# Nanobody designs against a VapC family toxin

The target was a type II toxin-antitoxin system VapC family toxin from Actinomycetota.

Target sequence: MKLLLDTHAFLWLTLGDDRLPQSARMIIDASDDIVLSTASVWEAEIKRAAGRLRVPPVEASAHAAGIPVIPVTATEATHAAGLPRHHRDPFDRMLVAQAQLSSRVLITRDADLRSYAVAVAW

Starting nanobody, numbered sequentially along the chain: EVQLVESGGGLVQPGGSLRLSCTTSTSLFSVDVMGWYRQAPGKQRELVASISDEGKTNYADSMKGRFTISRDNARNTVFLEMNNLTTEDTAVYYCNALILEPTLVFQEYWGQGTQVTVSS

Here is the predicted structure of the unmutated complex.
């Protein structure tokens, strides 16, 4: 099973935070192919730079956890721009596009993303 | 509705063994991940072991070497072989399953639990 973690799922996983639910942990533990998007690195680093998130540098944390960071491609950006307007957040729209195009399950708490044709877990 | 049915619990002496099984009530869906949790009196529910439909296993550290999880994908059945049991293993054991629904949302299902009691 191939997974894409959203920003919060990644942070809670790497920090050992109990806000990551047991069902999400069970799916993560069952997977050999888990990635983080560069879009999520960007989102989290914006918050770190603003002092709103006190965590280690996000790319370093991904590397330490053995979680590859995948790039955002032009094809993915084009696909994200064309998504139905169920959700306004450009970071979340990028994750939907990347998950759809790579056939990944998106690990996300955001119920609004269920409106897209993408497998989700939480 | 998907239901999970556990069996194989009971009373066993210290050092003994038990084999738990759990079957989904429906074979219409692939069961993506199955597992076992346990809850001792006054304690929180804890993972014992899990197994993917591809056979990847995960064990809680305290279960290493004594417990073995396996599954029969054709019957959507998961097994837990428990060896060298001690009184600390006394708990209700719950079967758990994660299934990708046609809505593209993973859903979590729980069994009602089976009691395992380790006592002289």
């Amino acid at each position: 099973m191939k997974l894409l973690l959203d920003t919060h799922a990644f942070l809670w996983l790497t920090l050992g935070d109990d806000r990551l639910p047991q069902s999400a942990r069970m799916i993560i533990d069952a997977s050999d192919d888990i990635v983080l998007s560069t879009a999520s690195v960007w989102e989290a680093e914006i918050k770190r730079a603003a002092g709103r998130l006190r965590v280690p540098p996000v790319e370093a944390s991904a590397h330490a956890a053995g979680i590859p960071v995948i790039p955002v491609t032009a094809t993915e950006a084009t696909h994200a721009a064309g998504l139905p307007r169920h959700h306004r957040d450009p970071f979340d729209r990028m994750l939907v596009a990347q998950a759809q195009l790579s056939s990944r399950v998106l690990i996300t708490r955001d119920a609004d993303l269920r409106s897209y044709a993408v497998a989700v877990a939480w | 509705e998907v239901q999970l049915v556990e069996s194989g619990g009971g009373l066993v002496q210290p050092g003994g063994s038990l084999r738990l099984s759990c079957t989904t009530s429906t074979s219409l869906f692939s069961v993506d991940v199955m597992g076992w949790y346990r809850q001792a009196p006054g304690k929180q529910r804890e993972l014992v072991a899990s197994i993917s439909d591809e056979g990847k296993t995960n064990y809680a550290d305290s279960m290493k070497g004594r417990f073995t999880i396996s599954r029969d994908n054709a019957r959507n059945t998961v097994f837990l072989e428990m060896n060298n049991l001690t009184t600390e293993d006394t708990a209700v054991y719950y079967c758990n399953a994660l299934i990708l629904e046609p809505t593209l949302v993973f859903q979590e299902y729980w069994g009602q639990g089976t009691q395992v009691t380790v006592s002289s």

All structures were computed, and every statement about binding is a prediction drawn from a modeled interface, not a measurement.

## Design 1

The binder swaps were V33K, L98I, V105F and F106V. In CDR1, V33 had touched target M26 and A30. In CDR3, L98 had rested on target S23, M26 and I27, and V105 on target R114 and V120. F106 had contacted target M1, I27, V105 and A121 and formed a backbone hydrogen bond with target V120.

In this variant, predicted recognition of the target was far poorer than in the parent sequence, the starting nanobody. No reliable pose emerged. Adding a charge beside nonpolar residues and removing the ring at 106 were both plausible costs.

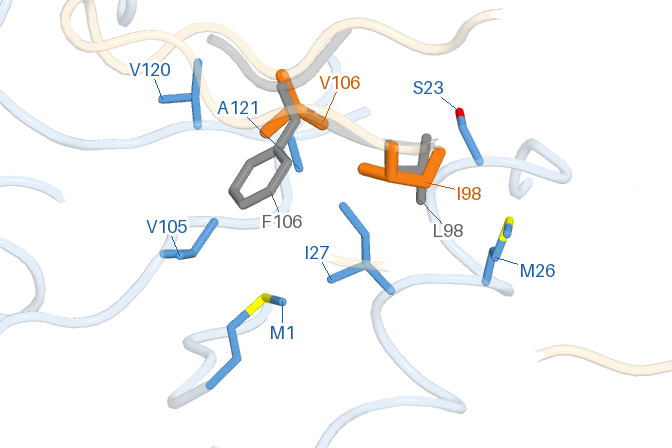
F106V and L98I overlaid on the parent pose near target M1, M26, I27 and V120, with old side chains gray, new ones orange and target residues blue. In every panel, a dashed line is a polar contact in that particular model; the discussion ignores those that don't recur across predictions.

## Design 2

This design combined S50R and E54D in CDR2 with V105P. Binder S50 had only grazed target M26, and E54 target M1, while binder V105 had leaned on target R114 and V120.

For this binder, the swaps were predicted to hinder binding greatly, and the model found no dependable placement. Proline may have distorted the backbone between binder L104 and F106, both hydrogen-bonded to target V120.

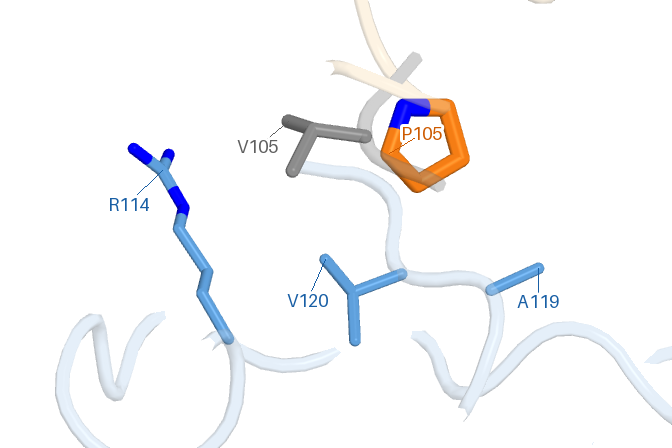
V105P overlaid on the parent pose, with target R114, A119 and V120.

## Design 3

L104Q, V105M and F106M changed consecutive CDR3 residues. Binder L104 had covered target A117 and V118, V105 had met target R114 and V120, and F106 had reached target M1, I27, V105 and A121.

Modeling suggested that the swaps loosened binding sharply versus the parent sequence. The pose was uncertain. Flexible side chains, one of them polar, probably fitted this greasy surface less snugly.

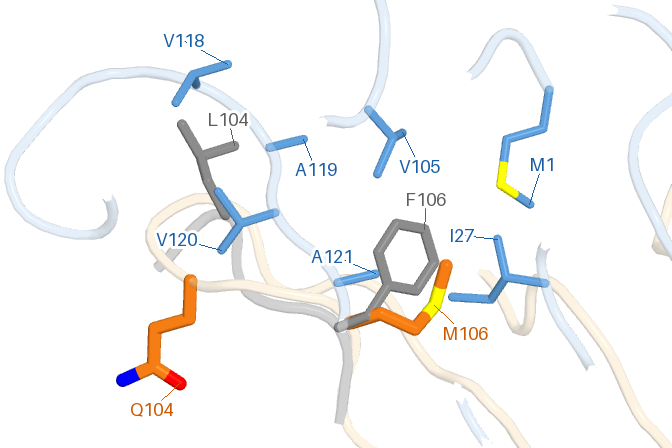
F106M and L104Q overlaid on the parent pose, with target M1, I27, V118 and V120.

## Design 4

The swaps were K56T, L98V and T103N. In CDR2, binder K56 had hydrogen-bonded to the backbone of target D29 and S31, touched A30 and formed a salt bridge with target D32. Binder L98 had lain against target S23, M26 and I27, while T103 had no lasting contact.

Basically, the set pushed predicted binding far downward, leaving no trustworthy pose. The shorter threonine and valine may have fallen short of the target helix.

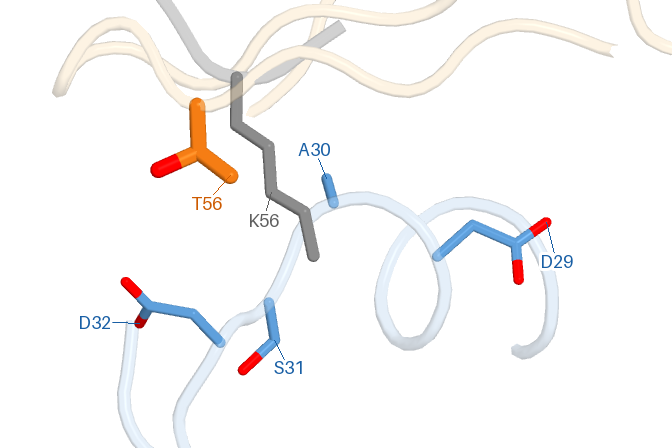
K56T beside target D29, A30, S31 and D32.

## Design 5

Next came K56N, N58H and L104M. Binder K56 had engaged target residues D29 through D32, N58 had hydrogen-bonded to target D29, and L104 had sat on target A117 and V118.

Predicted recognition in this variant was much poorer than in the parent sequence, and the complex could not be modeled with confidence. Changing both binder partners of target D29 may have disturbed its hydrogen bonds, though L104M could also have contributed.

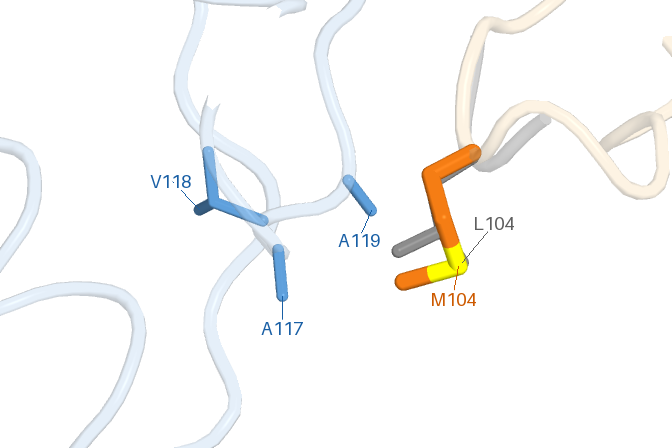
L104M beside target A117, V118 and A119.

## Design 6

This design carried S50W, V105E and F106Y. Binder S50 had skimmed target M26, V105 had touched target R114 and V120, and F106 had nestled among target M1, I27, V105 and A121.

For this binder, the combination was expected to hinder binding severely. No credible pose was found. Glutamate could in principle pair with target R114, but its charge and the tyrosine hydroxyl may have suited their nonpolar neighbors poorly.

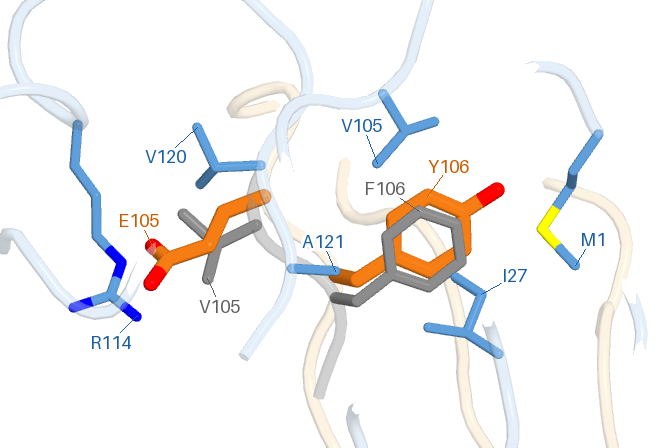
F106Y and V105E with target M1, I27, R114 and V120.

## Design 7

The swaps were S52M in CDR2 and L100I and E108T in CDR3. Binder S52 had brushed target A30, L100 had brushed target A119, and E108 had rested against target S23.

The calculation suggested much looser binding than for the parent sequence, with no settled pose. These light contacts did not explain so large a loss.

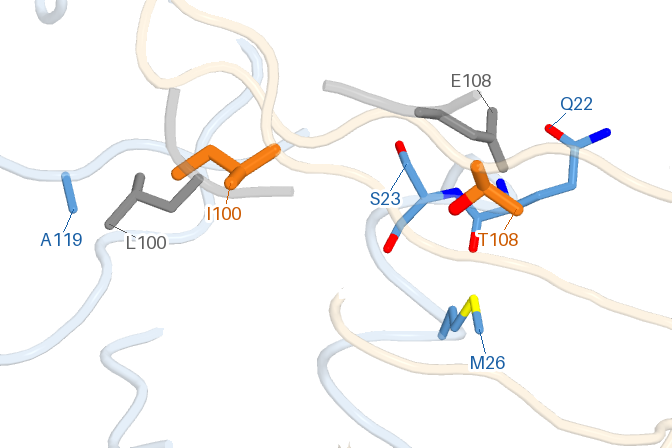
E108T and L100I with target Q22, S23, M26 and A119.

## Design 8

S52T was combined with V105E and F106R. Binder S52 had scarcely reached target A30, V105 had contacted target R114 and V120, and F106 had occupied the patch around target M1 and I27.

Basically, the swaps drove predicted binding steeply downward, and the placement was unreliable. Two charged side chains would probably have been costly to bury where hydrophobic ones had been.

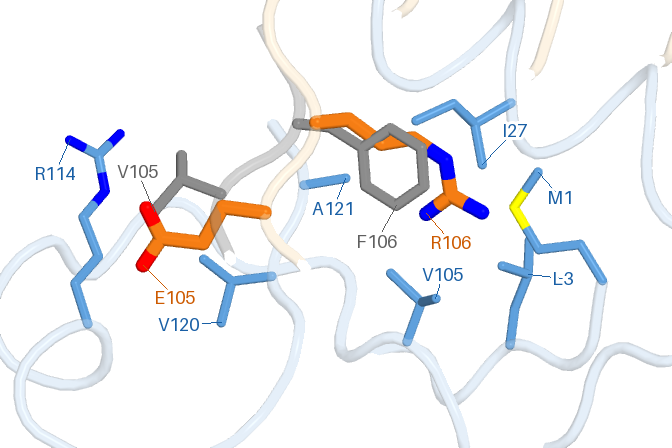
F106R and V105E overlaid on the parent pose, with target M1, I27, R114 and V120.

## Design 9

The binder swaps were D32H in CDR1, S50Y and V105I. Binder D32 and S50 had made only glancing contact with target M1 and M26, respectively. Binder V105 had touched target R114 and V120.

In this variant, predicted recognition was improved over the parent sequence. Binder H32 settled against target M1, and I105 kept the valine's contacts. Y50 lay on target M26 and D29 and hydrogen-bonded to D29, although binder K56 loosened its hold nearby. Tyrosine offered both a packing surface and a hydrogen bond donor, a likely benefit that was not tested alone. This design became the parent sequence.

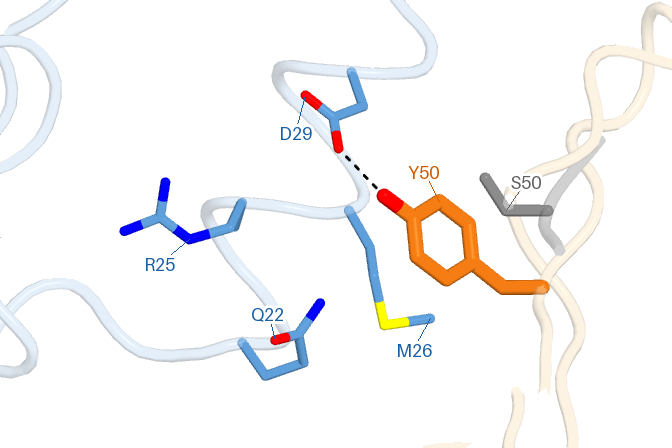
S50Y with target Q22, R25, M26 and D29.

## Design 10

Y50S, L98I and I105R followed. Binder Y50 had engaged target M26 and D29, L98 had touched target S23, M26 and I27, and I105 had met target R114 and V120.

For this binder, the swaps were predicted to hinder binding, so the parent sequence stayed. Binder I98 kept the leucine's contacts, but S50 lost the hydrogen bond to target D29. R105 left target V120 and brought a positive charge close to target R114. These changes probably outweighed a new hydrogen bond from binder framework residue Y37 to target Q22.

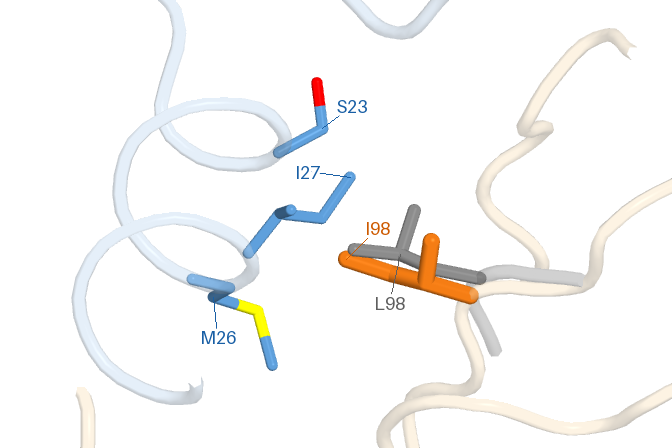
L98I against target S23, M26 and I27.

## Design 11

This design introduced V33I, K56H and L98I. In the parent sequence, binder V33 had touched target M26, and K56 had only skirted target D29, A30 and S31. L98 had rested on target S23, M26 and I27.

The modeled complex suggested that the swaps tightened binding greatly. Binder I33 reached target I27 as well as M26. H56 lay against target D29 and A30, hydrogen-bonding to both the side chain and backbone of D29. I98 kept the same partners, while binder F106 lost target I27. Fuller coverage of the helix and the added hydrogen bonds probably both helped. All three swaps entered the parent sequence.

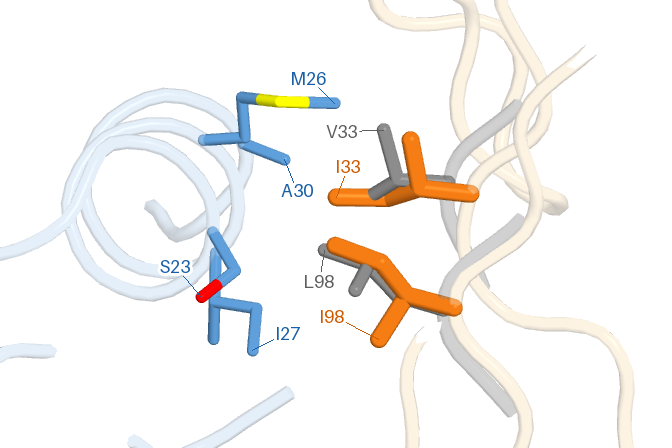
L98I and V33I with target S23, M26, I27 and A30.

## Design 12

The swaps were Y50S, H56K, I98L and I99V. Binder Y50 and H56 had both hydrogen-bonded to target D29, and I98 had contacted target S23, M26 and I27. Binder I99, in CDR3, had no persistent contact.

Basically, these swaps sent predicted binding far downward, with no convincing pose. Three restored starting residues, and removing two partners of target D29 together seemed the likeliest cause.

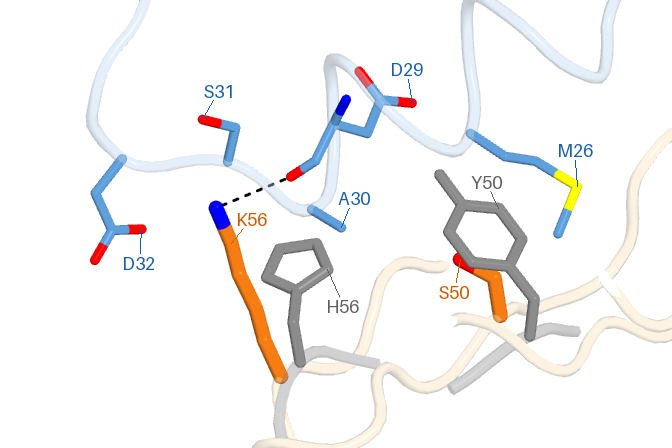
H56K and Y50S with target M26, D29, A30 and D32.

## Design 13

This design combined Y50M, I98Q, L104E and F106M. Binder Y50 had held target M26 and D29, and I98 had touched target S23, M26 and I27. L104 had covered target A117 through A119, and F106 had contacted target M1, V105 and A121.

Predicted recognition was far poorer than in the parent sequence, and the pose was unresolved. Losing two aromatic rings while placing polar groups on hydrophobic surfaces probably weakened the whole site.

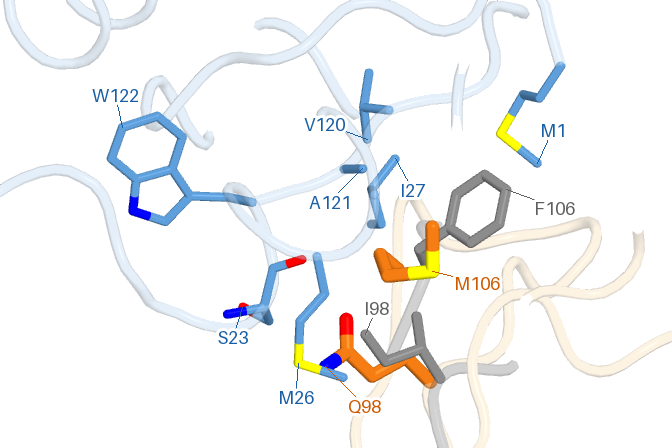
F106M and I98Q overlaid on the parent pose, with target M1, M26, I27 and A121.

## Design 14

The swaps were I33W, Y50M, E54L and I105L. Binder I33 had sat on target M26 and I27, and Y50 on target M26 and D29. E54 had grazed target M1, and I105 had touched target R114 and V120.

For this binder, the set was predicted to hinder binding heavily. The nanobody moved to another surface, with W33 on target A64 and A65, M50 on A64, and L105 without steady contact. Tryptophan may have been too bulky for the original site, where methionine also could not replace the tyrosine's hydrogen bond.

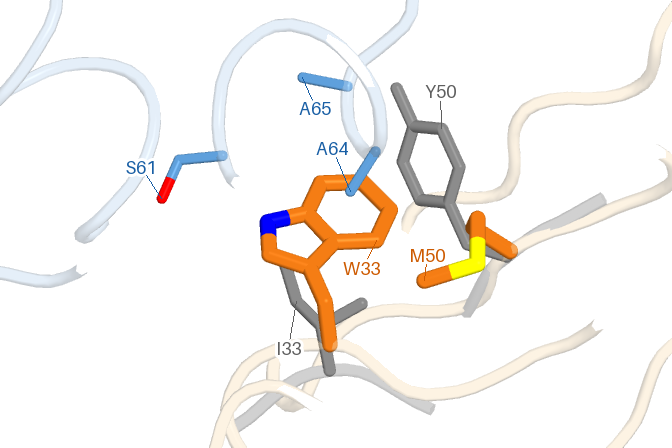
I33W and Y50M near target S61, A64 and A65, with the old binder overlaid on the new pose.

## Design 15

L28D and F29G in CDR1 were combined with I99V and I105V. Of the four binder residues, only I105 had made steady contact, with target R114 and V120.

The modeled complex suggested tighter binding than for the parent sequence. Binder V105 kept both contacts, the other three positions still had none, and F106 regained target I27. A subtle adjustment of the loops was possible, but the contacts said little about the gain. All four swaps were kept.

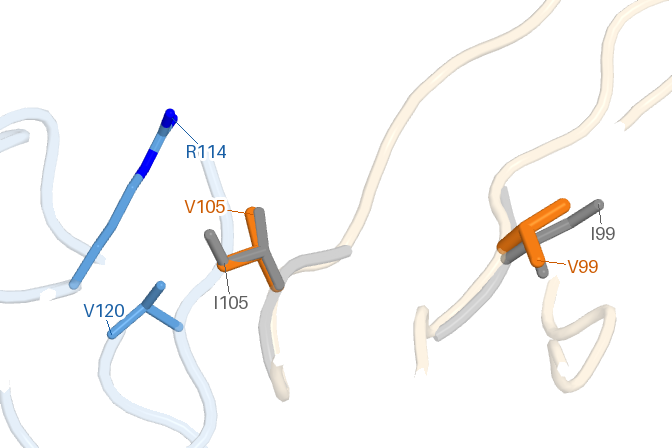
I105V and I99V, with target R114 and V120.

## What the predictions favored

Design 15 was the best overall, with a confidently modeled interface and far stronger predicted binding than the starting nanobody. Its sequence was: EVQLVESGGGLVQPGGSLRLSCTTSTSDGSVHIMGWYRQAPGKQRELVAYISDEGHTNYADSMKGRFTISRDNARNTVFLEMNNLTTEDTAVYYCNAIVLEPTLVFQEYWGQGTQVTVSS

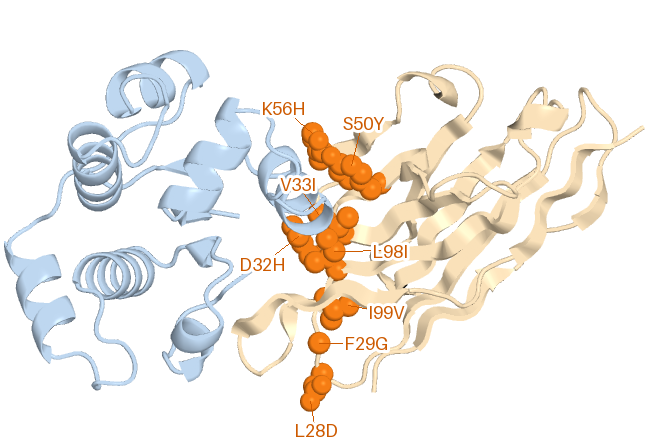
The whole final complex, with the target pale blue, the binder pale orange and side chains that differ from the start as orange spheres.

On the target helix, the predictions favored medium-sized hydrophobic side chains over M26 and I27, supplied by binder I33 and I98. Target D29 was best served by neutral hydrogen-bonding partners, binder Y50, H56 and N58, with the two rings also providing packing. Binder H32 added contact with target M1.

Along the target's C-terminal segment, the predictions favored a hydrophobic CDR3 stretch. Binder L104 and F106 formed backbone hydrogen bonds with target V120, valine or isoleucine at binder 105 touched target R114 and V120, and the F106 ring contacted target M1, I27, V105 and A121.

The predictions disfavored designs with charge at binder 33 or 104 through 106, proline at 105, tryptophan at 33, any replacement of F106, or loss of Y50. Because swaps always came in groups, these were patterns across designs, and no single swap's effect was established.